Scientist: The surface this binder covers is mostly helical, with a few loop residues and the tail of the chain, and it mixes hydrophobic side chains with lysines. It belongs to an HNH domain-containing protein from a marine sediment metagenome.

The target sequence is: MKSERKRLTDRLDEIILKIIRLVHKGKCQRCKKDVEGSNSQTSHIVPKGNGASWRRFDLGNIQHLCHYCHLGWWHKNILEAAAWFRDNWPHLDTYLEKYRGGKPAIIKTFEMKDLLEQYKQKLKDLKGD

The starting design, a 63-residue minibinder, is: MKKELKKAFAIFIYDFELGLEAIEYRKEQSKNPKEKVTPKELEKLLKILKEFIDDVIKIIKKQ

In silico complex, binder last:
Amino acid sequence: MKSERKRLTDRLDEIILKIIRLVHKGKCQRCKKDVEGSNSQTSHIVPKGNGASWRRFDLGNIQHLCHYCHLGWWHKNILEAAAWFRDNWPHLDTYLEKYRGGKPAIIKTFEMKDLLEQYKQKLKDLKGD
Amino acid sequence: MKKELKKAFAIFIYDFELGLEAIEYRKEQSKNPKEKVTPKELEKLLKILKEFIDDVIKIIKKQ
Repeated sequence: MKSERKRLTDRLDEIILKIIRLVHKGKCQRCKKDVEGSNSQTSHIVPKGNGASWRRFDLGNIQHLCHYCHLGWWHKNILEAAAWFRDNWPHLDTYLEKYRGGKPAIIKTFEMKDLLEQYKQKLKDLKGD
Repeated sequence: MKKELKKAFAIFIYDFELGLEAIEYRKEQSKNPKEKVTPKELEKLLKILKEFIDDVIKIIKKQ
């Protein structure tokens, strides 16, 4: 049986994928191909660590990649991927310095609930509802 | 058309807010209290706006 924090983590991960997919119009940010289903994946620019943390759920730390660009390229070509990200998203690269060199800041359960409600509204807006 | 316009606006707000947050973080890391938005940061915000305008034009042309 899942804990409340585990359920909230799963719900936040799920809604984040939906948001990032819509923002990028269903395309992989690297290869620009249309992706669907299990090929549509979130990729954390600064690694999320274990469990629930602010960096895990920060939309500025998340990109939309296909399976190959996520697991076959990003994770296996770290120096190349970092250079590519700096070249294409320099403002976010600077923003993400707040997470580099530190431990993941733990997000509290009530903050996860608040964030989930915020992201539900973002998703509604992105669907045109 | 209304739903398509709402979607385009939501994407614009998403991108623009992230751009502003990135600028605020950079300014917070500066030791200069008069630190201003850089030309490159402004160019990025203007590119986000241009993408929104292009999206709206596409929606109108589909009429």

Colleague: The binder's first helix makes most of the contacts, running from the target's tail near Gly128, across target Val23 and Leu59, to target Tyr95. Its second helix reaches target Lys25 and His91. All structures and outcomes here come from computer prediction, not measurement.

Scientist: Each design mutates the incumbent, the best binder so far. Would you keep the I11F and Y25R variant or drop it?

Colleague: Drop it; predicted binding suffers badly. Binder Ile11 rests against target Lys25, while binder Tyr25 lies on target Thr94, Tyr95, Glu97 and Lys98 and hydrogen-bonds to the Lys98 backbone. Arginine may replace that ring poorly, but the variant has no reliable pose, so its contacts are unknown.

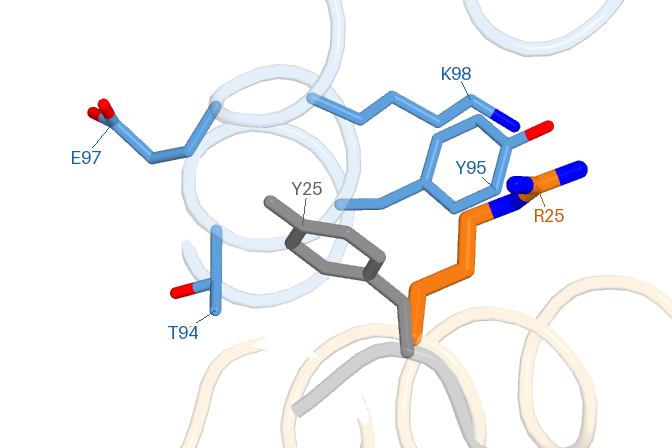
Y25R laid onto the earlier pose near target Thr94, Tyr95, Glu97 and Lys98, with the old side chain gray, the new one orange and target residues blue. The close-ups each come from a single predicted structure, whose polar contacts are dashed; the description keeps to bonds found in a majority of the models.

Scientist: Is K3Y with E21H affinity-enhancing, affinity-reducing or neutral?

Colleague: Strongly affinity-reducing, by prediction. Binder Lys3 sits against target Gly128, and binder Glu21 only grazes target Tyr95. Both trade flexible, charged side chains for rings. With the variant's placement uncertain, I can't say which matters.

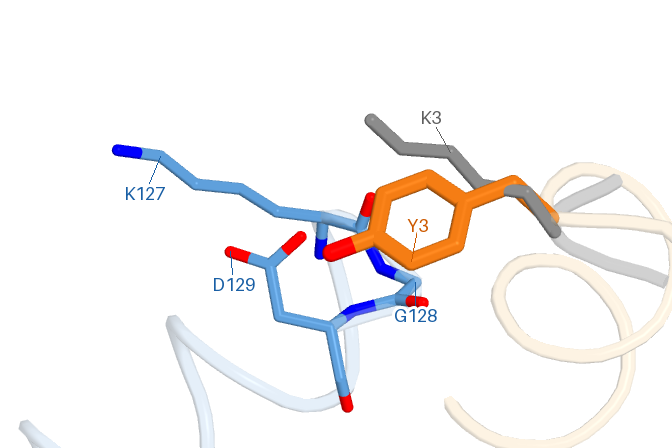
K3Y laid onto the earlier pose beside target Lys127, Gly128 and Asp129.

Scientist: Give me a call on A10Q with I11K: keep, cut or indifferent?

Colleague: Cut; modelled binding worsens sharply, and no dependable pose emerges. Binder Ala10 nestles against target Asp125 and Leu126, where glutamine may not fit. A lysine at binder position 11 could also repel target Lys25, which the isoleucine simply leans on.

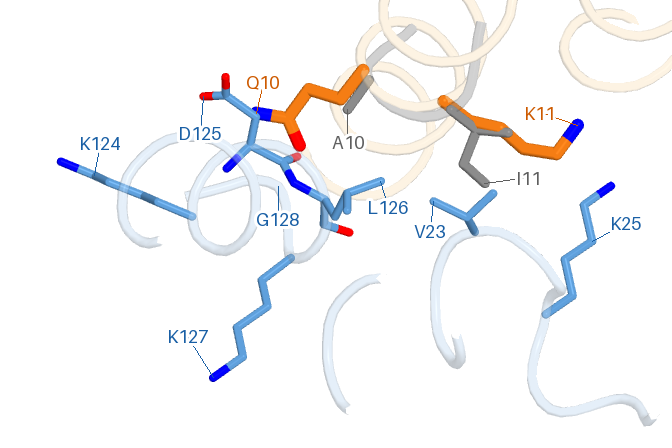
A10Q and I11K laid onto the earlier pose near target Val23, Lys25, Asp125 and Leu126.

Scientist: Rank K7W with Y14F against the incumbent. Which binds more strongly?

Colleague: The incumbent, by a wide predicted margin. Binder Lys7 touches target Lys127, and binder Tyr14 sits on the hydrophobic patch of target Ile19, Val23 and Leu59. The variant adds a bulky ring at the first site and removes a hydroxyl at the second, and it can't be placed with confidence.

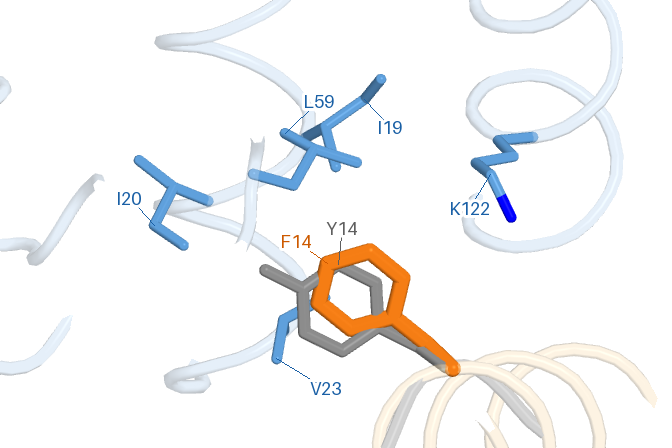
Y14F laid onto the earlier pose among target Ile19, Ile20, Val23, Leu59 and Lys122.

Scientist: True or false: Y14F with E21Y strengthens binding.

Colleague: False; computed binding gets much weaker, with no trustworthy pose. Phenylalanine ought to suit the target's hydrophobic patch, so the lost hydroxyl may matter. Equally, a tyrosine at binder position 21 could crowd target Tyr95.

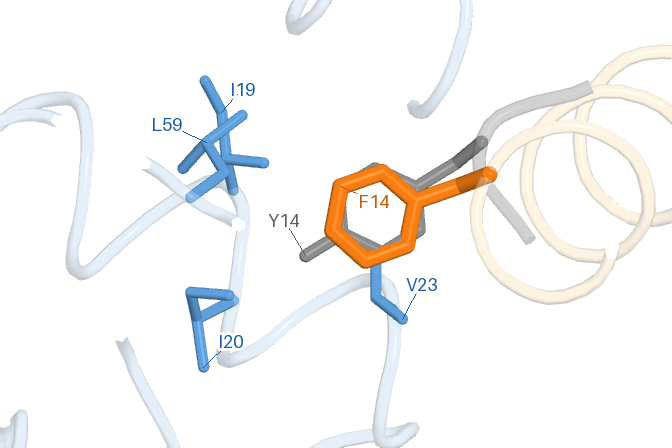
Y14F beside target Ile19, Ile20, Val23 and Leu59.

Scientist: How would A10L with Y14F change engagement with the target?

Colleague: It greatly weakens predicted engagement and leaves the pose unresolved. Y14F has now fared poorly with different partners, which suggests the hydroxyl is useful. It never appears alone, though, and here leucine may overfill the space against target Asp125 and Leu126.

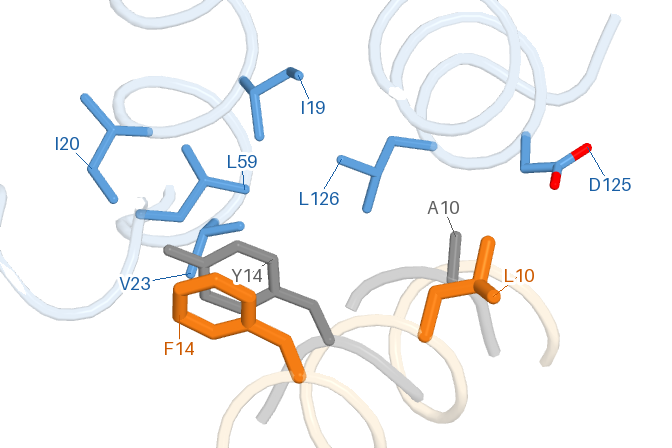
Y14F and A10L with target Ile19, Val23, Leu59, Asp125 and Leu126.

Scientist: Keep or drop E17Y with L18R?

Colleague: Drop it; binding is expected to suffer heavily. Binder Glu17 forms a salt bridge with target Lys122, which tyrosine cannot do. Binder Leu18 covers target Gly60, where arginine might bury a charge. Either could explain why no convincing complex is found.

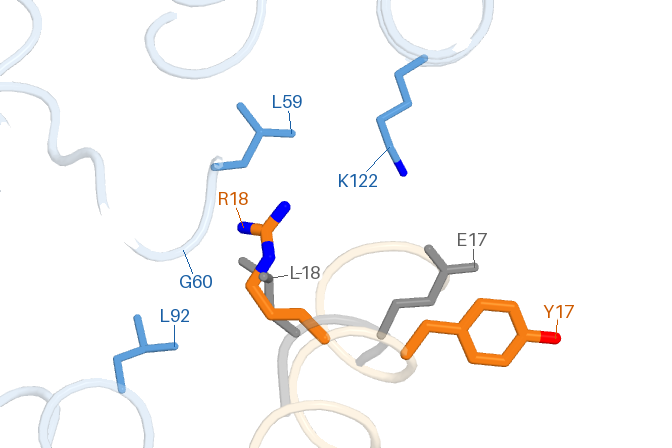
L18R and E17Y laid onto the earlier pose near target Leu59, Gly60, Leu92 and Lys122.

Scientist: How would you classify Y25H with D55E?

Colleague: Affinity-reducing in the prediction, plainly though less severely, and the pose is doubtful. Histidine offers a smaller ring to the target surface around Tyr95 and Lys98. Binder Asp55, on the second helix, makes a salt bridge with target Lys25; glutamate keeps the charge but may overreach.

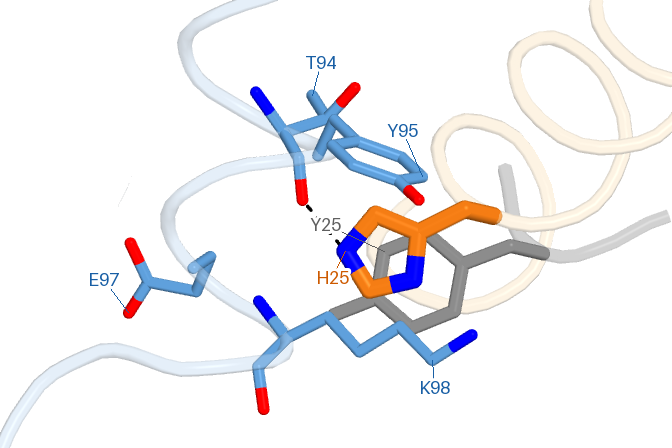
Y25H beside target Thr94, Tyr95, Glu97 and Lys98.

Scientist: What's your call on A10V with E21L?

Colleague: Cut; predicted binding falls steeply, without a credible pose. Valine branches close to the backbone, which suits a helix less than alanine does and may crowd target Asp125 and Leu126. Leucine also removes the charge at binder position 21, near target Tyr95, so the cause is unclear.

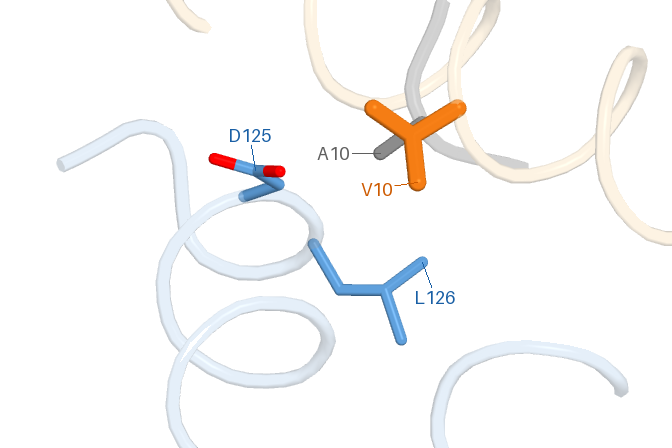
A10V against target Asp125 and Leu126.

Scientist: Which binds more strongly, the incumbent or A10L with E21Q?

Colleague: The incumbent is predicted to be far stronger, and the variant's position is uncertain. Glutamine is close to glutamate in size, at a site that hardly meets target Tyr95. I therefore suspect the leucine's bulk against target Asp125 and Leu126, though that is an inference.

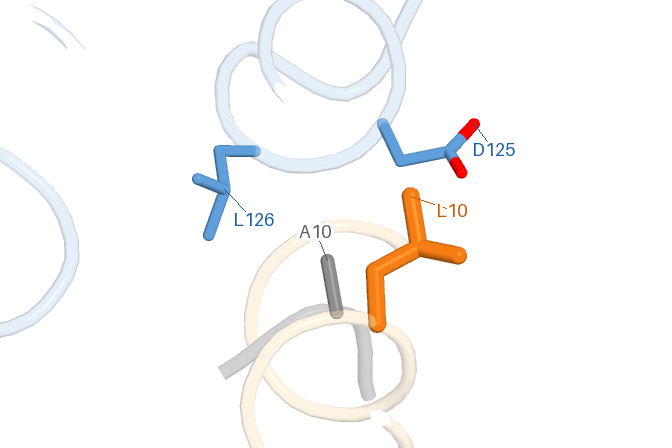
A10L laid onto the earlier pose beside target Asp125 and Leu126.

Scientist: True or false: A22V with D55W strengthens binding.

Colleague: False; it is much weaker as modelled, with no settled pose. Binder Ala22 tucks against target His91 and Tyr95, where valine may be too wide. Tryptophan at binder position 55 gives up the salt bridge to target Lys25.

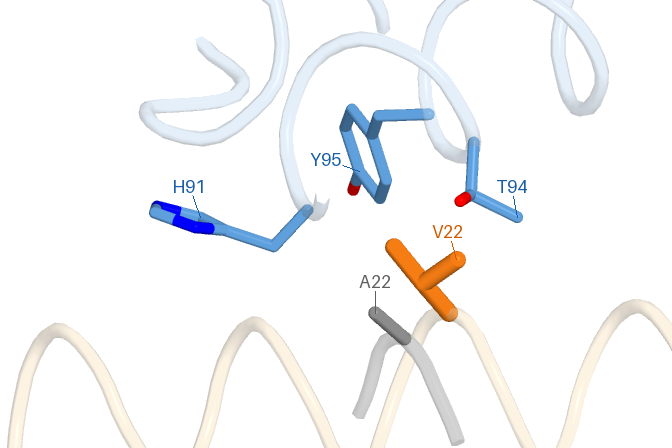
A22V next to target His91, Thr94 and Tyr95.

Scientist: What does A10L with G19N do to engagement?

Colleague: It weakens it greatly in the prediction, again without a reliable arrangement. Binder Gly19 just brushes target His91, and asparagine adds a side chain there. Every enlargement of binder Ala10 has come with a large loss, consistent with a tight fit, although each had a partner mutation.

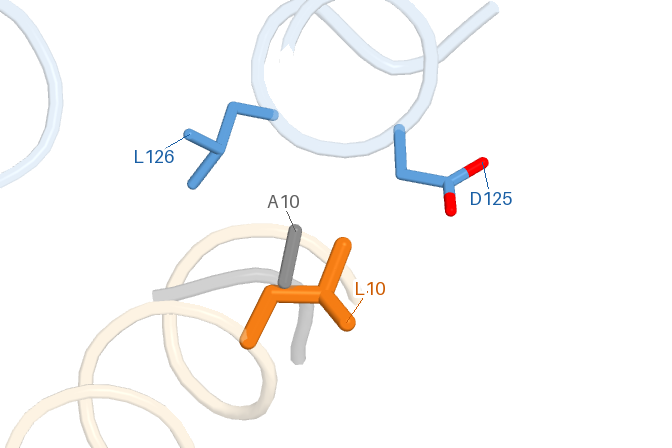
A10L beside target Asp125 and Leu126.

Scientist: Would you keep K3M with D55N?

Colleague: Drop it; computed binding suffers severely, and the pose is unsure. Both mutations roughly preserve shape while removing charge, one by target Gly128 and the other opposite target Lys25. That points toward electrostatics without showing which site is responsible.

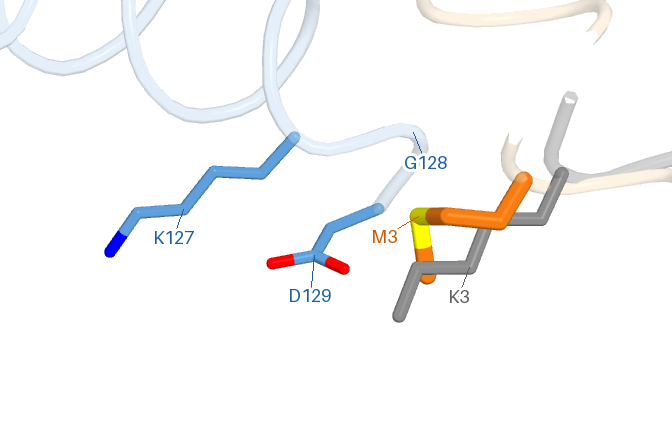
K3M laid onto the earlier pose near target Lys127, Gly128 and Asp129.

Scientist: Classify K6E with D55Q for me.

Colleague: Predicted to be strongly affinity-reducing, with no firm placement. Binder Lys6 lies against target Gly128, so glutamate would put a negative charge near the target's acidic last residue, Asp129. Glutamine at binder position 55 cannot keep the salt bridge to target Lys25.

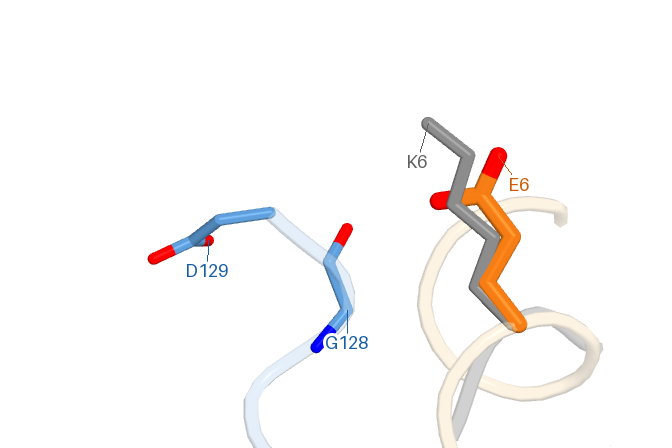
K6E beside target Gly128 and Asp129.

Scientist: Keep, cut or indifferent on K7T with E21S?

Colleague: Keep; predicted binding clearly improves, and this becomes the incumbent. Where binder Lys7 touched target Lys127, threonine hydrogen-bonds to the backbone of target Leu126 and Gly128 and rests against Leu126. Binder Ser21 makes real contact with target Tyr95, which glutamate only skimmed. Shorter side chains may let the helix sit closer, but the credit belongs to the pair.

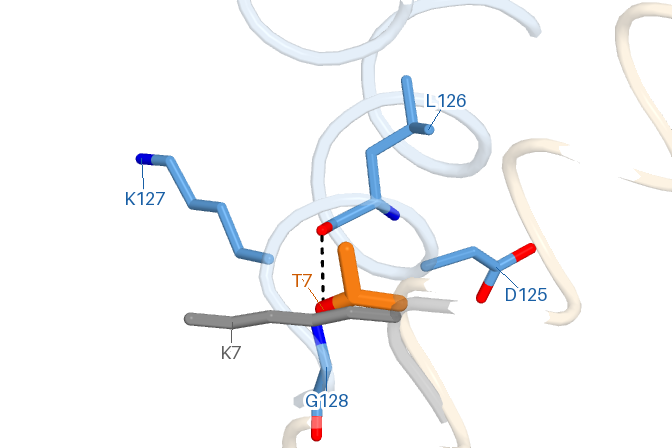
K7T with target Asp125, Leu126, Lys127 and Gly128.

Scientist: Rank D15Q with K44M against that incumbent.

Colleague: The variant appears plainly stronger in the prediction, so it takes over with all four mutations. Binder Asp15 grazed target Val23, and glutamine grazes both Val23 and His24. On the second helix, Met44 lies against target His91 as lysine did. Shedding charges at the interface may make burial easier.

The contacts don't really explain the gain, since some disappear: binder Tyr14's hydrogen bond to the target Leu59 backbone, binder Ser21's contact with target Tyr95, and binder Tyr25's with target Glu97.

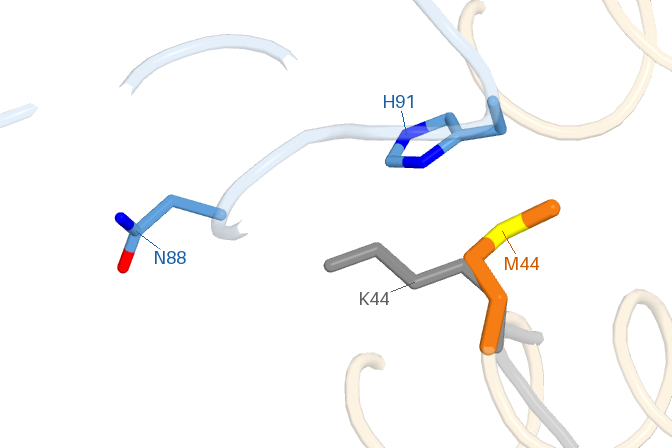
K44M near target Asn88 and His91.

Scientist: True or false: T7K with I13K strengthens binding.

Colleague: False; predicted binding is essentially unchanged, so the incumbent stays. Lysine at binder position 7 returns to target Lys127 and gives up threonine's backbone hydrogen bonds. Binder position 13 has no consistent target contact either way. Those hydrogen bonds therefore look dispensable here, unless I13K compensates.

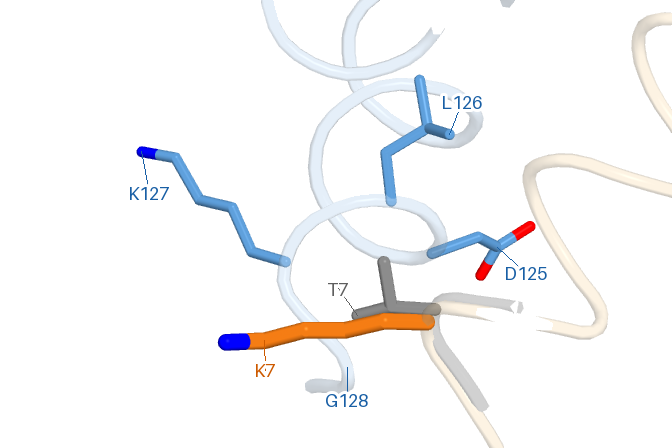
T7K with target Asp125, Leu126, Lys127 and Gly128.

Scientist: How would A8R with K34N change engagement?

Colleague: It weakens modelled engagement greatly. Neither binder Ala8 nor binder Lys34, in a loop, steadily touches the target, and Asn34 doesn't either. Arg8, however, brings a positive charge near target Lys25. Binder Ile11 loses its contact with that lysine, and binder Tyr14 loses target Ile19. Repulsion is a plausible cause, though A8R isn't tested alone.

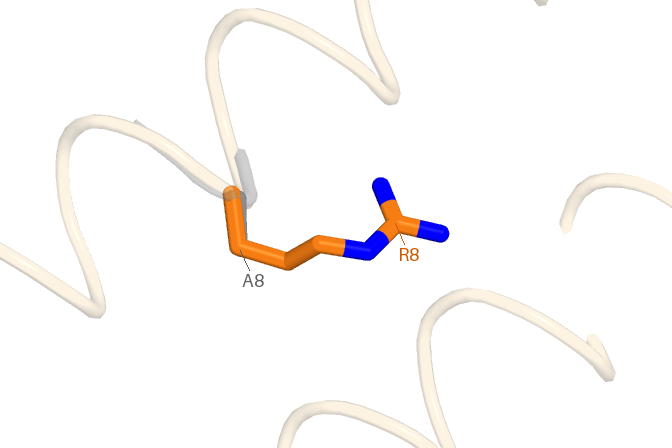
A8R, with no target residue close enough to be drawn.

Scientist: Which design is best overall?

Colleague: The one carrying K7T, D15Q, E21S and K44M. It is predicted to bind far better than the start, and its interface is modelled with confidence.

Its sequence is: MKKELKTAFAIFIYQFELGLSAIEYRKEQSKNPKEKVTPKELEMLLKILKEFIDDVIKIIKKQ

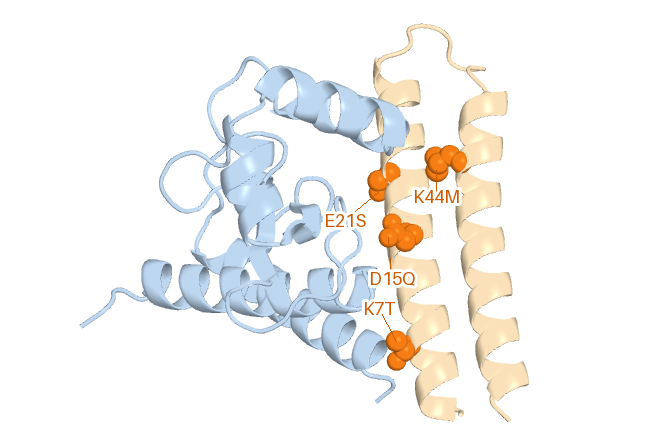
The whole final complex, with the target pale blue, the binder pale orange and side chains that differ from the start as orange spheres.

Scientist: So what does this target want from a binder?

Colleague: The predictions favor a helix with hydrophobic and aromatic side chains along its contact face. Binder Ile11 meets target Val23 and Lys25, binder Tyr14 covers target Ile19, Val23, Leu59 and Lys122, and binder Leu18 covers target Gly60. Binder Tyr25 lies on target Tyr95 and Lys98 and bonds to the Lys98 backbone.

They favor small residues at close approaches: binder Ala10 against target Asp125 and Leu126, and binder Ala22 against target His91 and Tyr95. Serine suits binder position 21, threonine or lysine serves at 7, and uncharged Gln15 and Met44 do well together.

They also favor complementary charges: binder Glu17 with target Lys122, binder Asp55 with target Lys25, and binder Lys3 with target Asp129, with binder Lys6 nearby on target Gly128.

Since every mutation comes paired, the lessons for single positions are inferences. On that footing, the predictions argue against enlarging binder positions 10, 21 or 22, replacing either contact tyrosine, removing those salt bridges, or placing positive charge near target Lys25.